Target, the catalytic subunit of molybdopterin synthase from Alphaproteobacteria: MIKISIQNEEFDVTAEIKQLSSKSIGAIATFCGMVRDSSKDSSLISLTLEHYPGMSEATLEEIAQKAKKEWPIDSITIVHRVGRLKPEEMIVFVGCASAHRHAAFDGCQYIMDYLKTDAPFWKAEETKGGRTWVSERENDKAAKKRWHLEESN

Starting design, a 79-residue minibinder: QYSRRVSDEDRERTVRFFRQKNPDAKISESGDDVLMEANGITLRLKGNILILEPSEDLEKKLKRLNIFTRYLVKMVISQ

Computed backbone of the complex, before any changes:
Amino acid sequence: MIKISIQNEEFDVTAEIKQLSSKSIGAIATFCGMVRDSSKDSSLISLTLEHYPGMSEATLEEIAQKAKKEWPIDSITIVHRVGRLKPEEMIVFVGCASAHRHAAFDGCQYIMDYLKTDAPFWKAEETKGGRTWVSERENDKAAKKRWHLEESN
Amino acid sequence: QYSRRVSDEDRERTVRFFRQKNPDAKISESGDDVLMEANGITLRLKGNILILEPSEDLEKKLKRLNIFTRYLVKMVISQ
């Protein structure tokens, strides 16, 4: 099972974890991305998330499919919010269910690394000084390199 | 030659996310034309028409692209 949802609405992490559970599952690894205030003066008012409809879903689907090819993962859920979010709200949930914990952890980390580097999401922070578009590219490049799959030369 | 019409919104998204996902790419703008080059692949916007320029060894070059950019090319091919 692969579930991809890109939505404006809040989501229920407990419900998503229950949907990943079955008699054959020994481990569920999860990641929750949060809106954090990283400004020097704690002035973050909101975070606005944009995406490329259609392309976002297709990109996330391929990332999830690649994870299932590399590890024995039974089910994957990715829920990503878009629109205007406030500090302490949850941006994204990734859940990987497997009989084996190493596959669940590696799958979850792989999906998040490629989501950040390859998925078409863009964020703008609103502070008292106005809106700015945020880049996270240096950390994301290092994260992607940890996965030596067939795309590398 | 492959091409696909995109909405005004998707035209803007295409340029924005191509630049974001390919920070070393050459992007040239002239009037309504936008040329976007990465890893031996060239995409051109002529107004709202997204065009894949001819390329040798396209399949090999696609494998070097990030997942988003590969799907962007595939979207044009599937039209």

The site combines a target helix bearing Met55, Ala58, Thr59 and Glu62 with the stretches from Glu50 to Pro53 and Lys116 to Trp122. The binder meets it with helix 1, from Asp10 to Lys21, and helix 3, from Ile67 to Leu72. All structures and binding effects described here are computed, not measured.

The first candidate makes T14I and K21F in helix 1 and ranks far worse than the start. Binder Thr14 hydrogen-bonds to target Tyr52, and binder Lys21 to the backbone of target Lys116, Thr117 and Ala119. Neither new side chain can form such bonds, but the complex cannot be modelled reliably, and the two effects cannot be separated.

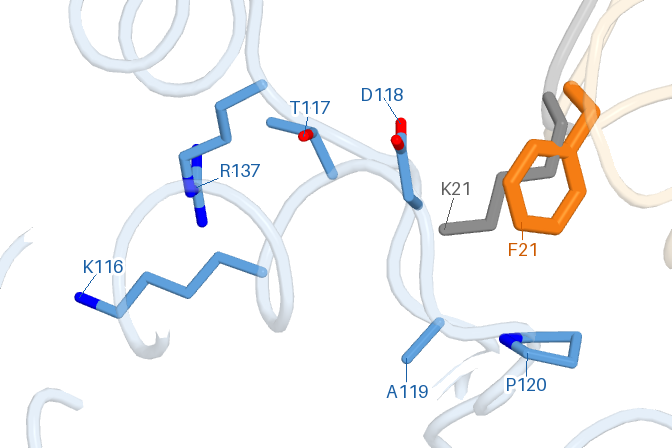
K21F beside target Lys116 to Pro120, with the old side chain gray, the new one orange and target residues blue. Dashes in these pictures mark polar contacts in a single prediction; a bond that most other predictions lack is treated as absent in the text.

I67V, in helix 3, is predicted to bind far worse. The binder's isoleucine rests against target Thr59, Glu62 and Asp118, and its backbone hydrogen-bonds to Asp118. The shorter valine loses that bond and the Glu62 contact, while binder Gln20 loses its bond to the target's Phe121 backbone. In this setting, removing one methyl group seems to disturb how both helices sit.

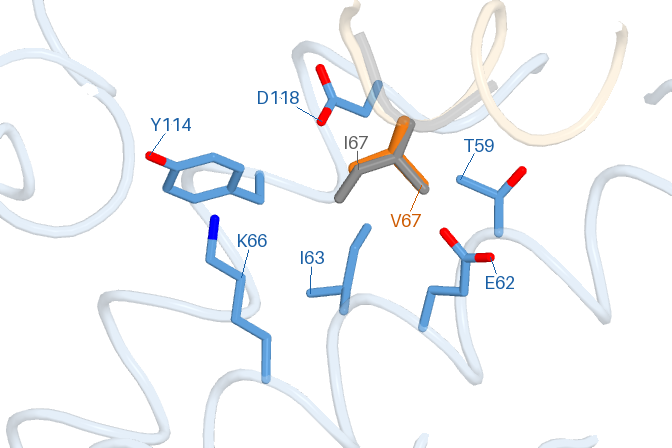
I67V among target Thr59, Glu62, Ile63 and Asp118.

K21L with S30D ranks about level with the start. Binder Leu21 trades the lysine's hydrogen bonds for contact with target Asp118, Ala119 and Pro120. Binder position 30, on a strand, has no lasting contact with the target as either serine or aspartate. The pair is not kept.

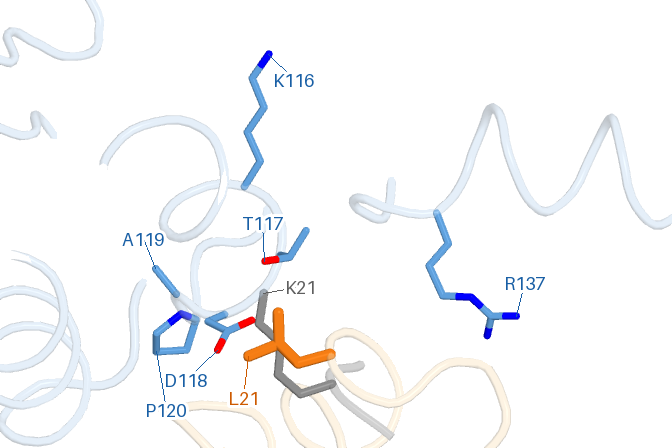
K21L near target Thr117, Asp118, Ala119 and Pro120.

K21L alone is also computed to be roughly neutral and is set aside. Leucine lies along the same target residues, while binder Asn66 picks up target Asp118 and binder Ile67 reaches target Ile63. The added packing may make up for the lost hydrogen bonds.

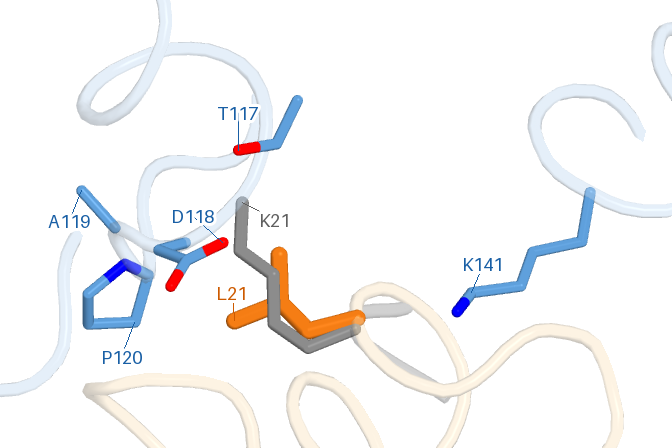
K21L by target Thr117 to Pro120, with the old binder laid onto the new pose.

Combining K21L and I67V gives a candidate that ranks far worse. Binder Leu21 now drifts off the target, Val67 only grazes target Thr59 and Asp118, and binder Tyr71 lets go of target Glu62. Given the single edits, the valine is the likelier cause.

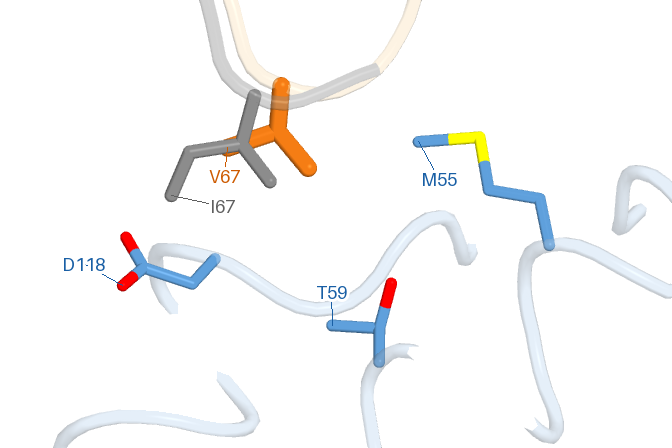
I67V near target Met55, Thr59 and Asp118, with the old binder superposed on the new pose.

D10E with R64I is computed to be strongly unfavorable. In the start, binder Asp10 lies against target Tyr52, and binder Arg64, in helix 2, just brushes target Asn153. No dependable placement emerges for this candidate, so contacts cannot explain the drop.

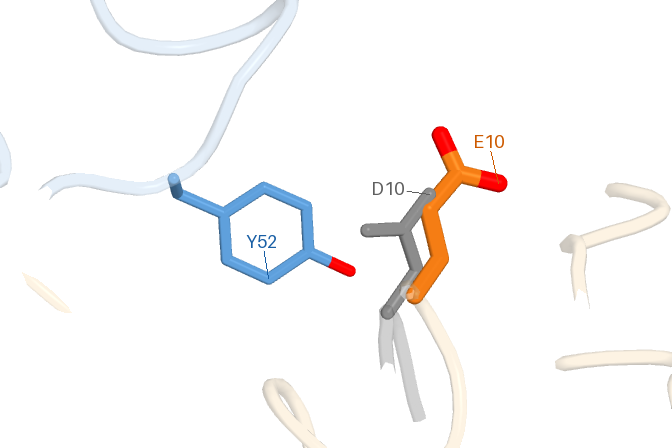
D10E next to target Tyr52.

The pair T14I and R64N is predicted to bind worse. Binder Ile14 still touches target Tyr52 but lacks the hydroxyl for a hydrogen bond, and Asn64 makes no persistent contact. The lost bond is a plausible cost, although neither edit is tested alone.

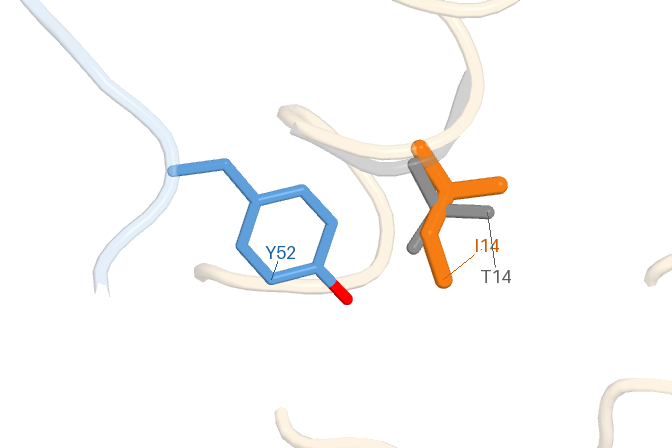
T14I next to target Tyr52.

Y71K with L72V ranks better and becomes the best design so far. Binder Lys71 keeps the tyrosine's contacts with target Ala58 and Glu62, and its positive charge turns the hydrogen bond to Glu62 into a salt bridge. Binder Val72 stays against target Met55, as the leucine did. A flexible polar chain may suit this spot better than a ring, but the credit belongs to the pair.

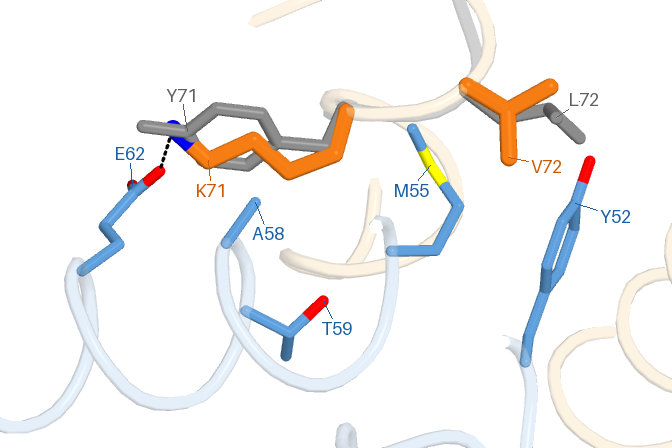
Y71K and L72V facing target Met55, Ala58, Thr59 and Glu62.

On that new background, R13Y with F17P ranks far worse. Binder Arg13 lies over target Tyr52 and Pro53, while binder Phe17 nestles among target His51, Tyr52, Pro120, Phe121 and Trp122. The edited complex is too uncertain to read. Proline removes the ring and tends to break helices, which may be the cause, though R13Y could contribute.

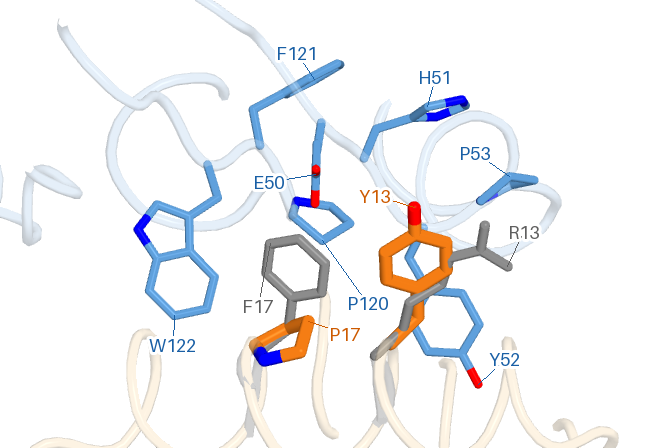
F17P and R13Y near target Tyr52, Pro53, Pro120 and Trp122, with the variant laid onto the earlier design's pose.

K71Q is computed to be favorable and joins Val72 in the best design so far. Binder Gln71 still touches target Ala58 and holds Glu62 through a neutral hydrogen bond, while binder Lys74 takes up a salt bridge to Glu62. Position 71 thus needs no positive charge, and the gain may come from the two residues sharing the carboxylate.

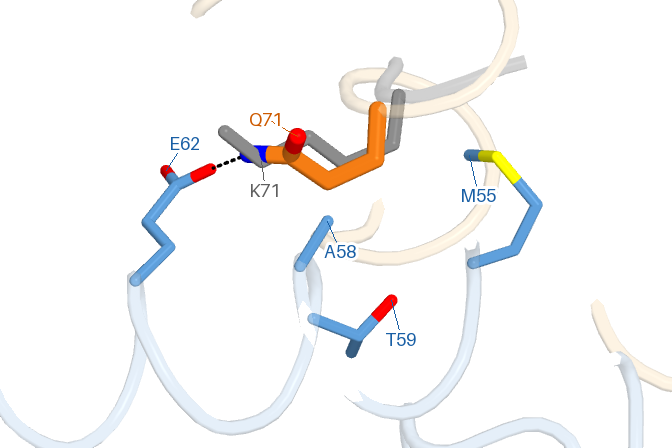
K71Q beside target Ala58, Thr59 and Glu62.

R64A leaves the ranking essentially unchanged and is not adopted. Neither arginine nor alanine at this binder position stays in touch with the target, so there is little to gain or lose.

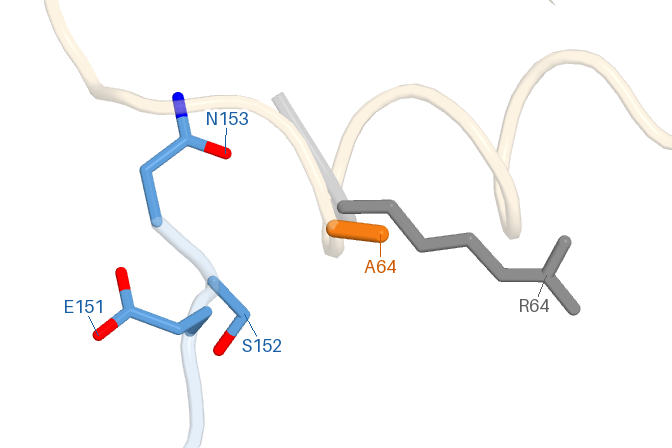
R64A near target Glu151, Ser152 and Asn153.

F17W is predicted to bind worse than the best design so far. The binder's tryptophan keeps most of the phenylalanine's neighbors but loses target His51, and binder Gln20 no longer bonds to the target's Phe121 backbone. The larger ring probably fits less well and displaces nearby groups.

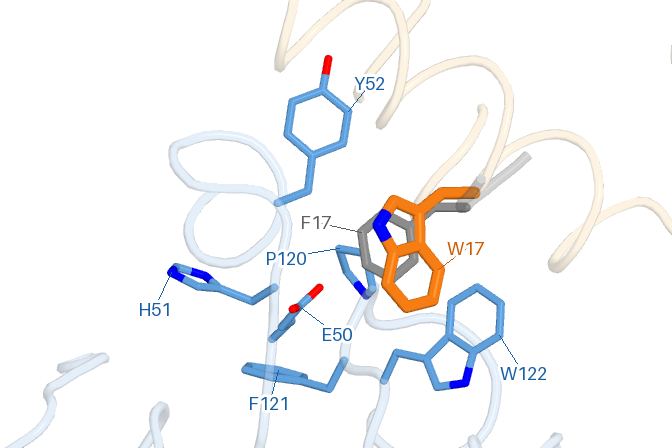
F17W among target His51, Tyr52, Pro120, Phe121 and Trp122.

F17T together with K74R also ranks worse. Binder Thr17 reaches only target Pro120, and binder Gln20 loses its hold on target Phe121 and Trp122. Since binder Arg74 preserves the salt bridge to target Glu62, the space left by the missing ring is the more likely explanation.

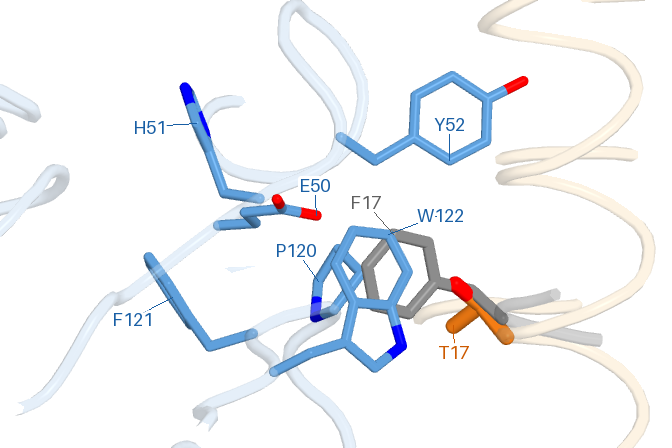
F17T among target His51, Tyr52, Pro120, Phe121 and Trp122.

T14K is computed to be strongly unfavorable. Binder Lys14 still hydrogen-bonds to target Tyr52 and also leans against it, so the contacts do not account for the result. Read with the T14I candidates, it suggests that small size may matter here as well as hydrogen bonding.

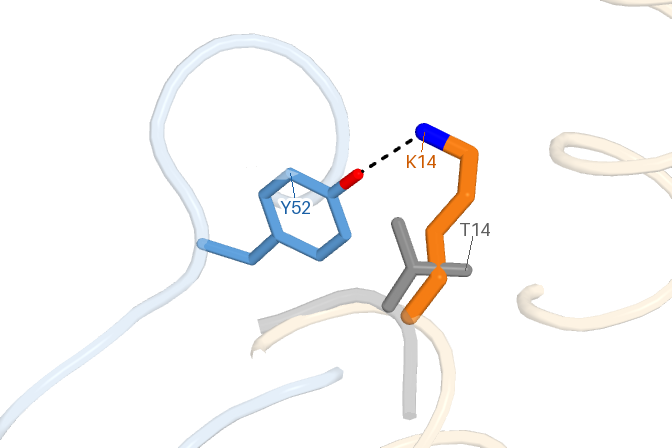
T14K next to target Tyr52.

I67V with Q71E ranks about the same as the best design so far and is not carried forward. This time binder Val67 keeps the isoleucine's contacts, including the backbone bond to target Asp118. Binder Glu71 puts a negative charge near target Glu62, and binder Arg70 loses its salt bridge to Glu62 but also escapes the like charge of target Lys66. These shifts may offset each other, and the cost of valine appears to depend on the surrounding sequence.

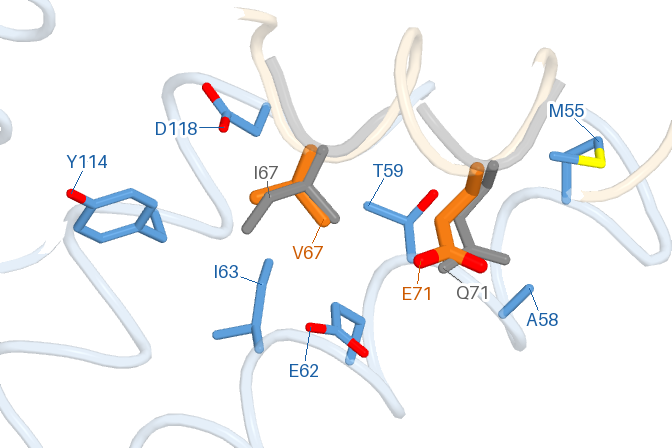
I67V and Q71E facing target Ala58, Thr59, Glu62, Ile63 and Asp118.

With R64T, predicted binding hardly moves, and the edit is dropped. Binder Thr64 stays clear of the target, as the arginine does. A new contact between binder Ile67 and target Lys66 brings no evident benefit.

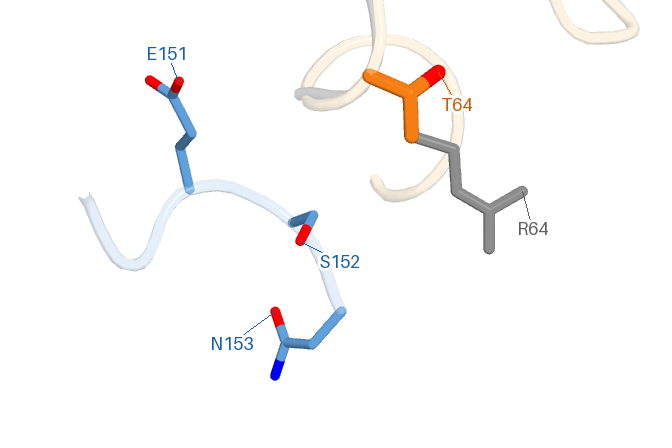
R64T near target Glu151, Ser152 and Asn153.

The best design overall carries Y71Q and L72V. It ranks better than the start, and its interface is predicted with confidence.

Final design: QYSRRVSDEDRERTVRFFRQKNPDAKISESGDDVLMEANGITLRLKGNILILEPSEDLEKKLKRLNIFTRQVVKMVISQ

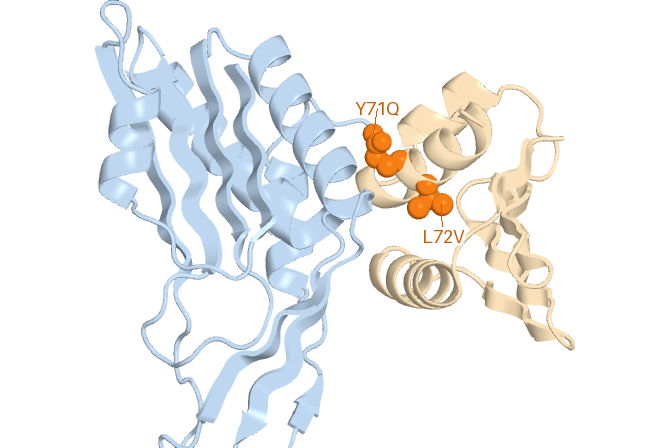
The whole final complex, with the target pale blue, the binder pale orange and side chains that differ from the start as orange spheres.

On binder helix 1, the predictions favor phenylalanine at 17, seated between target Tyr52 and the Pro120 to Trp122 stretch, and a small hydrogen-bonding threonine at 14 for Tyr52. They disfavor tryptophan at 17 and lysine at 14. Threonine or proline at 17 and isoleucine at 14 also fare poorly, though only in paired edits. The best model retains binder Arg16's salt bridge to target Glu50 and Gln20's bond to the target's Phe121 backbone. Binder position 21 accepts lysine or leucine, and position 64 looks peripheral.

On binder helix 3, the predictions favor isoleucine at 67 between target Thr59 and Asp118, with valine a risky substitute. Nonpolar binder residues Phe68, Val72 and Met75 cover target Met55. Target Glu62 is best met by a neutral hydrogen-bond donor, glutamine, at binder position 71, flanked by the positive charges of Arg70 and Lys74.